Q: A tryptophan flanked by prolines marks one edge of a site on the crossover junction endodeoxyribonuclease RusA. Here are that target and a 67-residue minibinder designed against it.

Target: MKQYHLKLPWPPTNNTLFSVVNGRKIKSKKGRIFTEAVINQITKANQQFNLSGKLKIKIVANPPDLRKRDLDNLLKAPLDALTQSGVIADDSMFRSMSIDFGEKVKGGSLDITIWEIEDVH

Starting binder: PPPLAIKVDENDEEEVEMFIQINASILNNGIESEVARREIEEELIRFVESHRSDYKRRVEEILRRRQ

This is the structural model for those sequences.
């Protein structure tokens, strides 16, 4: 089972990475910069794998401080960035997802592991 | 000088702060590719050198914690 390991920056701490305008989702200034920074990191590291089979993902969210946070609010930005950067073809490829808090890390980080799911036979 | 890979409005302090924080965090987290690390670091340094000295000091402090 092939694994892919990535370390992404902590997503913006503001309330929304997207705004809704006239029924459409529009990326905020902070959301745009985050996504573009991930694209740049992935492109320079040659990690545009375009994974399109059945996938599993695990995210360990290492927070920058001990403030209370909702864990599910940390999913949207990295999944969008993984799609936009070309690591994955689309987040609909994931058959299994987990996200857990890790250790406090100055500046925060996201430790990401992606597996290609293979038939046992 | 080569243009930055990321579009930043240099007159928008929110964009500037986010650009610095995120790219410094990427460098501090460690990137397996040494080439990618050096290129991102070079872009961040170029950006900071064209701006206020307090941005330069902020970046230097973030990077030093990795030593």
């Amino acid at each position: 089972m092939k694994q892919y390991h990535l370390k992404l920056p902590w997503p913006p701490t503001n309330n929304t990475l997207f705004s809704v305008v006239n029924g459409r989702k529009i990326k905020s200034k902070k959301g745009r910069i985050f996504t573009e920074a991930v694209i740049n990191q992935i492109t320079k590291a040659n990690q545009q794998f375009n994974l399109s089979g059945k996938l599993k993902i695990k995210i360990v969210a290492n927070p920058p401080d001990l403030r209370k946070r909702d864990l599910d609010n940390l999913l949207k930005a990295p999944l969008d960035a993984l799609t936009q950067s070309g690591v994955i073809a689309d987040d609909s490829m994931f058959r299994s997802m987990s996200i857990d808090f890790g250790e406090k890390v100055k500046g925060g980080s996201l430790d990401i592991t992606i597996w290609e799911i293979e038939d046992v036979h | 000088p080569p243009p930055l890979a990321i579009k930043v409005d240099e007159n928008d302090e929110e964009e500037v702060e986010m650009f610095i924080q995120i790219n410094a965090s990427i460098l501090n987290n460690g990137i397996e590719s040494e080439v990618a690390r050096r290129e991102i670091e070079e872009e961040l340094i170029r950006f900071v050198e064209s701006h206020r000295s307090d941005y330069k000091r902020r970046v230097e402090e973030i990077l030093r914690r990795r030593q």

How do they meet?

A: The binder lays an N-terminal loop and two helices against the target helix running from Lys29 to Ala45, and reaches the target's Pro9 and Pro12, on either side of Trp10. All structures and effects here come from computation, and none has been confirmed by experiment. Each mutant is made from, and compared with, the best design so far, called the reference.

Q: What happens to binding if we go with M18F?

A: It is predicted to get much weaker. Met18, in the binder's first helix, rests against the target's Pro12, Lys30 and Ile33. With phenylalanine there is no reliable placement of the binder, so no new contacts can be described. This ring may suit the spot less well than flexible methionine.

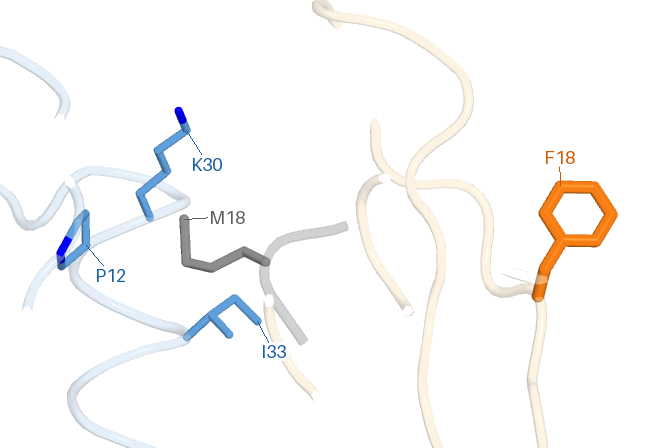
M18F laid onto the reference pose beside target Pro12, Lys30 and Ile33, with the old side chain gray, the new one orange and target residues blue. In every panel, a dashed line is a polar contact in that particular model; some don't hold up in repeat predictions, and the text doesn't count them.

Q: Tell me if I31Y compromises binding.

A: Yes, predicted binding is compromised. Ile31, in the loop after the binder's first helix, has no lasting contact with the target. Tyrosine reaches the target's Gln41, but that added contact does not explain the decline.

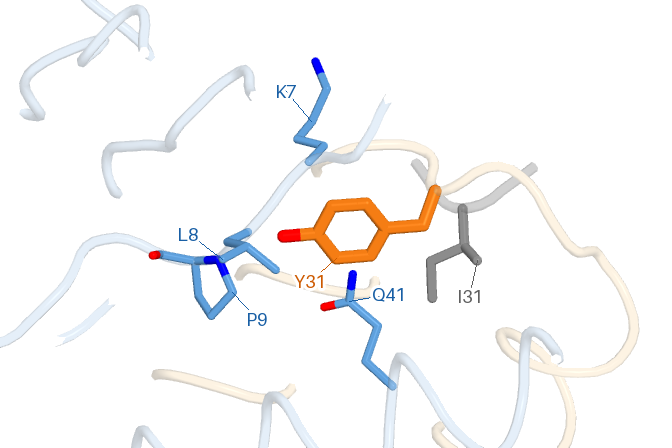
I31Y with target Lys7, Leu8, Pro9 and Gln41.

Q: Could E39V weaken the interaction with the target?

A: Yes, it is expected to weaken it greatly. Glu39, in the binder's second helix, lies against the target's Lys44, and the valine mutant has no dependable docked position. Valine removes a negative charge beside that lysine and is less suited to a helix; either could matter.

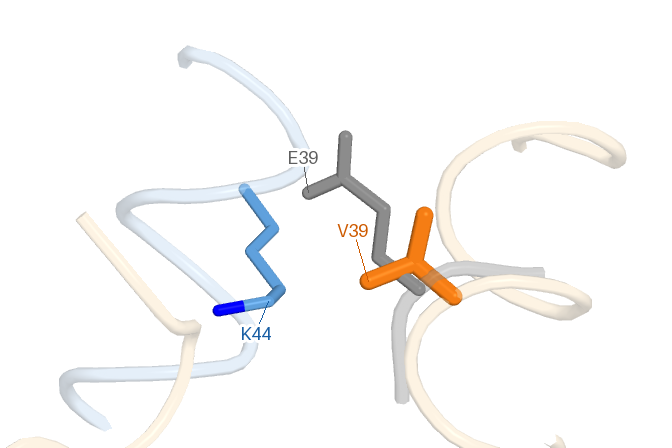
E39V laid onto the reference pose, with target Lys44.

Q: Characterise the binding outcome of D12N.

A: Impaired binding, as modelled. Asp12, in the loop before the binder's first helix, forms a salt bridge with the target's Lys29. Asparagine is similar in size but neutral, and only grazes that lysine, which suggests that the charge holds the pair together.

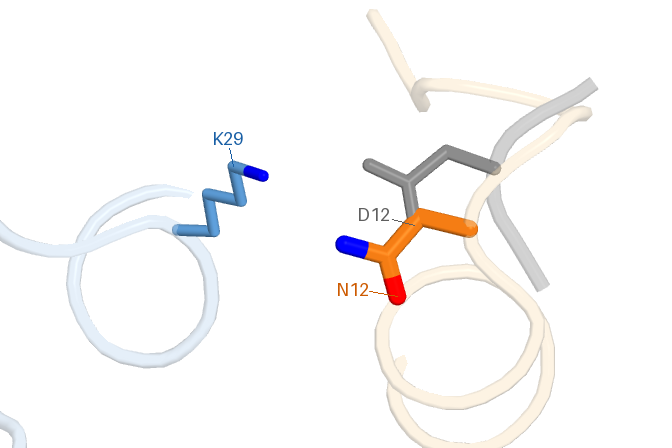
D12N with target Lys29.

Q: What happens to binding with M18Y?

A: It is predicted to improve, and this mutant becomes the reference. Tyr18 keeps methionine's contacts with the target's Lys30 and Ile33 and trades Pro12 for Phe34. Elsewhere, binder Glu14 leaves target Lys30, and binder Ile22 leaves target Ile33.

The ring plausibly suits these nonpolar surfaces, yet aromaticity cannot be the whole reason, because phenylalanine fares so poorly. The hydroxyl is the only difference between them, and the contacts do not show how it helps.

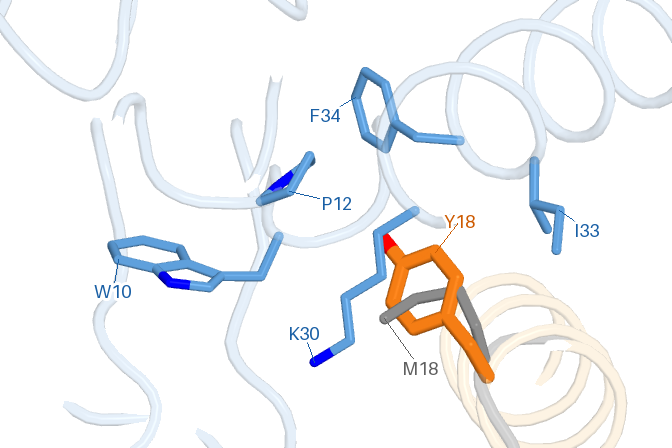
M18Y with target Trp10, Pro12, Lys30, Ile33 and Phe34.

Q: Tell me if E15K compromises binding.

A: Yes, severely, according to the prediction. Glu15, in the binder's first helix, lies along the target's Lys29 and Ile33 and forms a salt bridge with its Arg32. The lysine mutant finds no convincing way to dock, probably because it brings a positive charge to an already positive patch.

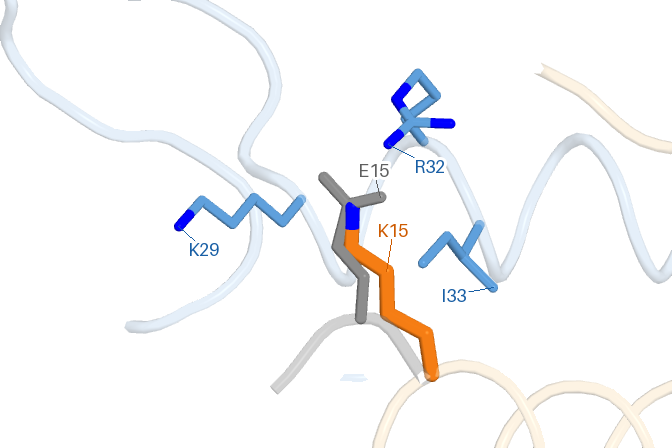
E15K laid onto the reference pose, with target Lys29, Arg32 and Ile33.

Q: Could E15D weaken the interaction?

A: Yes, the expected loss is large, and the binder's placement is again uncertain. Aspartate keeps the charge but is one methylene shorter. It may be unable to lie along the target's Ile33 and reach Arg32, so negative charge alone seems insufficient.

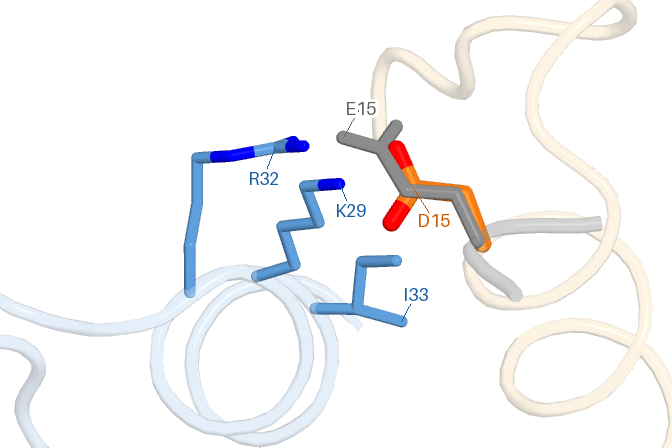
E15D laid onto the reference pose, with target Lys29, Arg32 and Ile33.

Q: Characterise the binding outcome of E15M.

A: Essentially unchanged binding is predicted, and the reference keeps Glu15. Methionine gives up the salt bridge to the target's Arg32, but still touches Lys29 and Ile33 and adds Lys30. Binder Glu14 gains a salt bridge to target Lys30, and binder Phe19 meets target Ile33.

Against that, binder Ile6, Lys7 and Tyr18 lose their respective links to target Ala37, Glu36 and Phe34. A long, unbranched, neutral side chain can apparently stand in for glutamate, perhaps because these gains and losses balance.

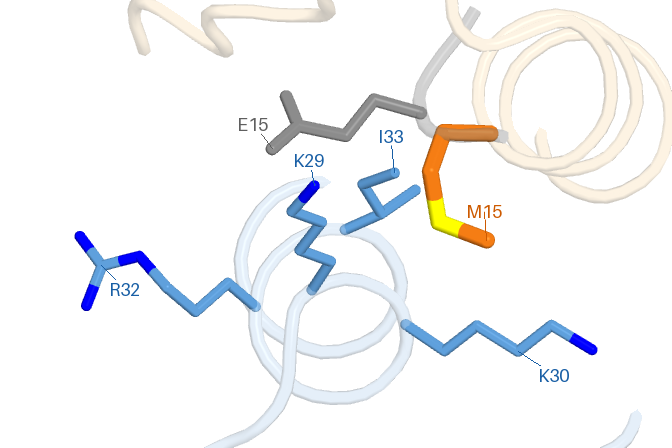
E15M with target Lys29, Lys30, Arg32 and Ile33.

Q: What happens to binding if we choose I6M?

A: Nothing really; computed binding is roughly unchanged, and the substitution is not kept. Ile6, in the binder's N-terminal loop, sits against the target's Glu36, Ala37 and Asn40. Methionine makes no persistent contact, and neighbouring binder Lys7 loses its backbone hydrogen bond to Glu36. These contacts seem to contribute little.

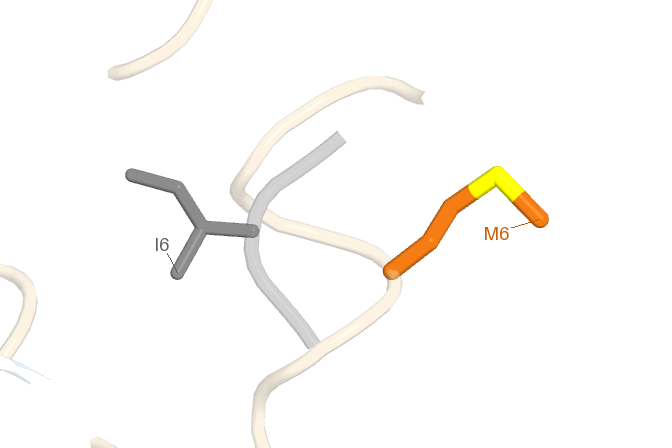
I6M with the old binder laid onto the new pose and no target residue close enough to draw.

Q: Tell me if N29D compromises binding.

A: Yes, predicted binding falls sharply. Asn29, at the end of the binder's first helix, touches the target's Lys7, and aspartate does too, without forming a salt bridge. Binder Glu14 even gains a salt bridge to target Lys30, and binder Gly30 a backbone hydrogen bond to target Gln41. The contacts leave the loss unexplained, although aspartate lacks asparagine's hydrogen bond donor, which could matter beside a target strand.

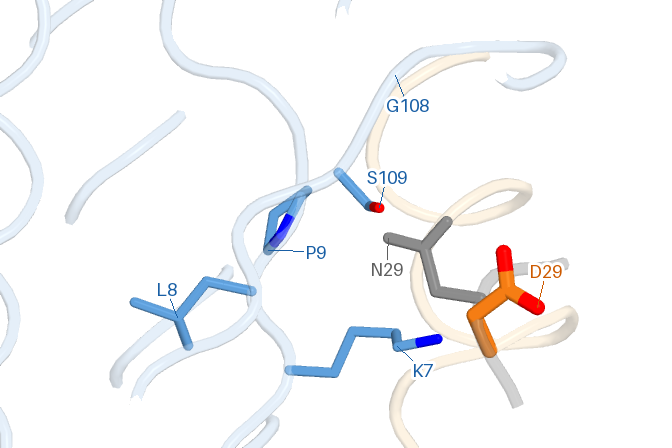
N29D with target Lys7, Leu8, Pro9, Gly108 and Ser109.

Q: Could N29I weaken the interaction?

A: Yes, it should weaken it considerably in the model. Isoleucine touches the target's Leu8 and Pro9 as well as Lys7, but the binder shifts. Its Tyr18 now hydrogen bonds to the backbone of target Trp10, while its Ile22 and Ile26 leave target Ala37 and its Lys7 loses the backbone bond to Glu36. Taken with aspartate, this suggests that the position prefers a neutral amide.

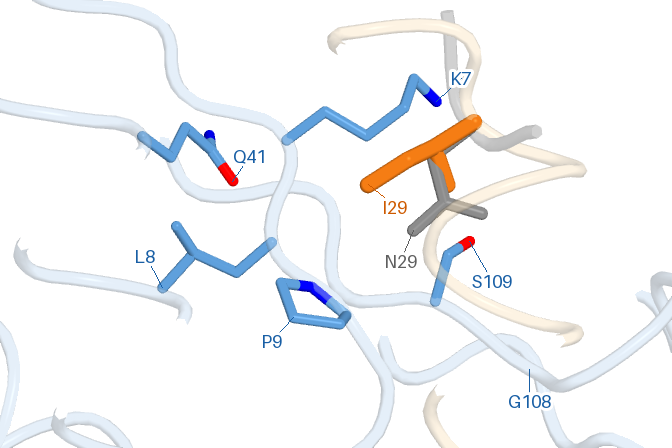
N29I with target Lys7, Leu8, Pro9, Gln41, Gly108 and Ser109.

Q: Characterise the binding outcome of N23V.

A: Impaired binding, by prediction. Neither Asn23 nor valine, in the binder's first helix, holds a contact with the target. However, Ala36, Ile40 and Glu43 in the second helix lose their respective links to target Ala45, Gln41 and Asn40, and binder Arg65 nears the like-charged target Lys106. The effect may be indirect, through the way the binder's helices fit together.

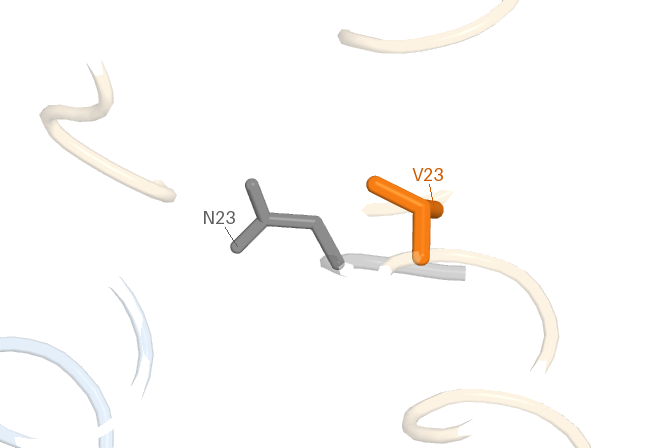
N23V, with no target residue close enough to draw.

Q: What happens to binding with E43D?

A: It is expected to improve, so Asp43 joins Tyr18 in the reference. Glu43, in the binder's second helix, hydrogen bonds to the target's Asn40, and both leans on Lys44 and forms a salt bridge with it. Aspartate keeps only the salt bridge.

Binder Ala5 now meets target Asn40, binder Ile40 leaves target Gln41 and Lys44, and binder Arg65 approaches target Lys106. The shorter acid may hold the charge pair with less flexibility, but the contacts alone do not account for the gain.

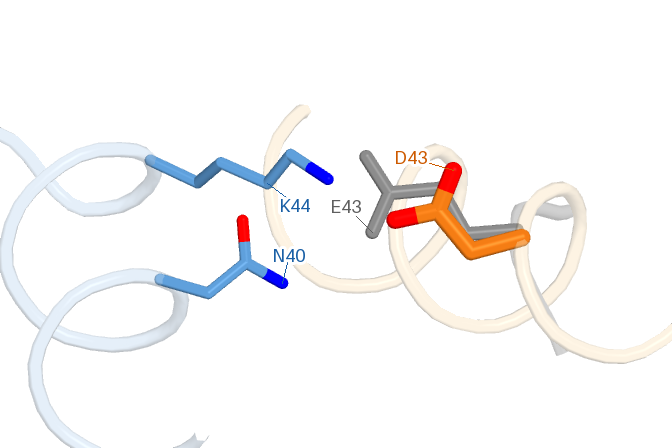
E43D with target Asn40 and Lys44.

Q: Tell me if Y18E compromises binding.

A: Yes, modelled binding is weaker. Glutamate still touches the target's Lys30 and Ile33, but loses tyrosine's contact with Phe34 and makes no salt bridge to the lysine. Binder Ile40 regains target Gln41. A charged group is probably a poor cover for this largely nonpolar patch.

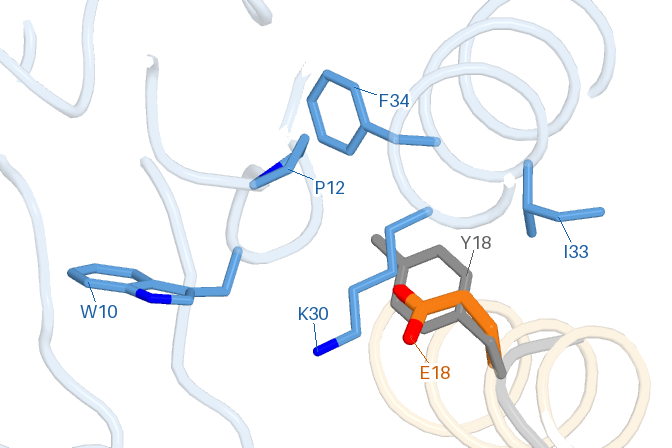
Y18E with target Trp10, Pro12, Lys30, Ile33 and Phe34.

Q: Could E15Y weaken the interaction?

A: Yes, a steep drop is predicted. Tyrosine touches the target's Lys29 and Lys30, but loses both Ile33 and the Arg32 salt bridge. Binder Asp43 gains a hydrogen bond to target Asn40, while binder Ala5 and Ile6 come away from that residue. The ring may be too bulky to lie where glutamate or methionine does.

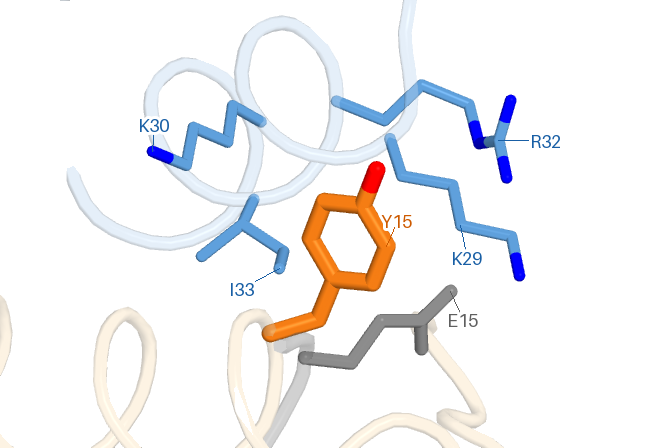
E15Y with target Lys29, Lys30, Arg32 and Ile33.

Q: Characterise the binding outcome of I22L.

A: Heavily impaired binding, as computed. Ile22, midway along the binder's first helix, nestles among the target's Pro9, Phe34 and Ala37. Leucine keeps these and adds Ile33, but binder Tyr18 loses target Phe34, and binder Asp12 no longer rests against target Lys29. Moving the branch along the side chain may disturb how the helix seats, so shape seems to matter as well as hydrophobicity.

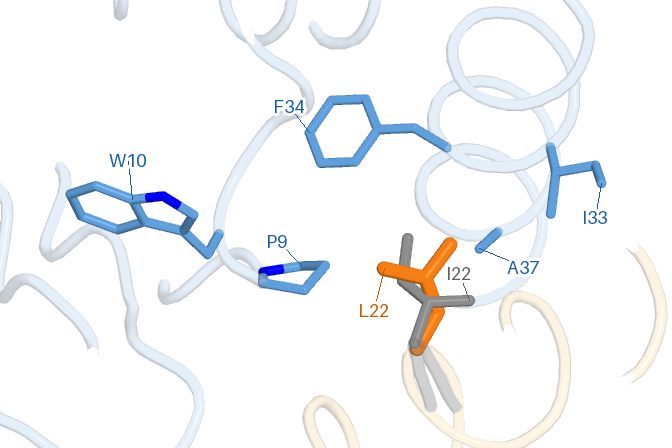
I22L with target Pro9, Trp10, Ile33, Phe34 and Ala37.

Q: What happens to binding if we go with E15L?

A: It is predicted to get far weaker. Leucine keeps contact with the target's Lys29 and Ile33 but cannot form the Arg32 salt bridge. Binder Val8 reaches target Ile33 and binder Glu14 pairs with target Lys30, while binder Ala5 and Ile6 leave target Asn40. Methionine lacks the Arg32 bridge too and is tolerated, so leucine's shorter, branched shape is a likelier cause than lost charge alone.

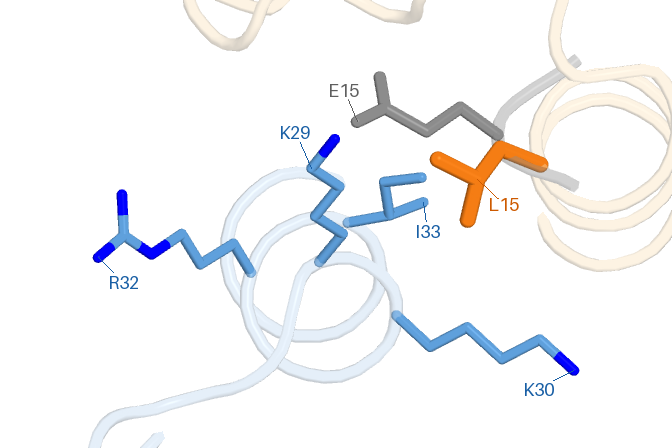
E15L with target Lys29, Lys30, Arg32 and Ile33.

Q: Which design comes out best?

A: The one carrying M18Y/E43D. Its predicted binding is far better than that of the starting binder, and its interface is modelled with confidence.

Final binder: PPPLAIKVDENDEEEVEYFIQINASILNNGIESEVARREIEEDLIRFVESHRSDYKRRVEEILRRRQ

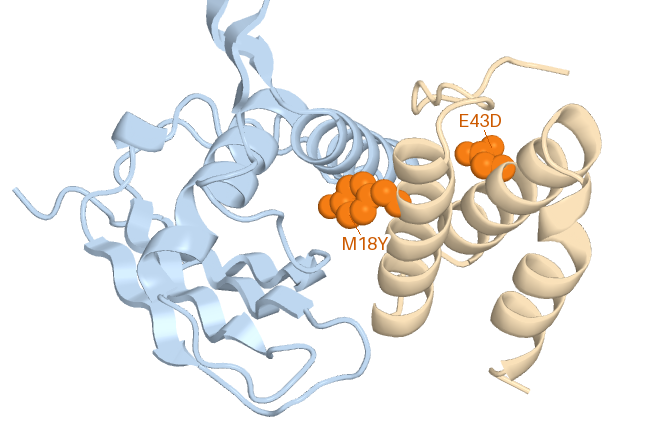
The whole final complex, with the target pale blue, the binder pale orange and the M18Y/E43D side chains as orange spheres.

Q: What does this target want from a binder?

A: The predictions favor a nonpolar centre with acids at both ends. In the centre, binder Tyr18 covers the target's Lys30, Ile33 and Phe34, and binder Ile22 fits among Pro9, Phe34 and Ala37. Binder Ile26 extends that surface, though no mutant tests it. Binder Asn29 is best left an amide, and in the final model it hydrogen bonds to the backbone of target Leu8.

At one end, the target's Lys29 and Arg32 pair with binder Asp12 and Glu15. Position 15 seems to need a long, unbranched side chain without positive charge, with methionine the only tolerated replacement among those tried. At the other end, target Lys44 favors Glu39 and the short acid Asp43. Binder position 6 appears more forgiving.

The predictions argue against removing the acids at 12 and 39, against phenylalanine or glutamate at 18, leucine at 22, and aspartate or isoleucine at 29. They also disfavor valine at 23 and tyrosine at 31, although the original residues there make no lasting target contact.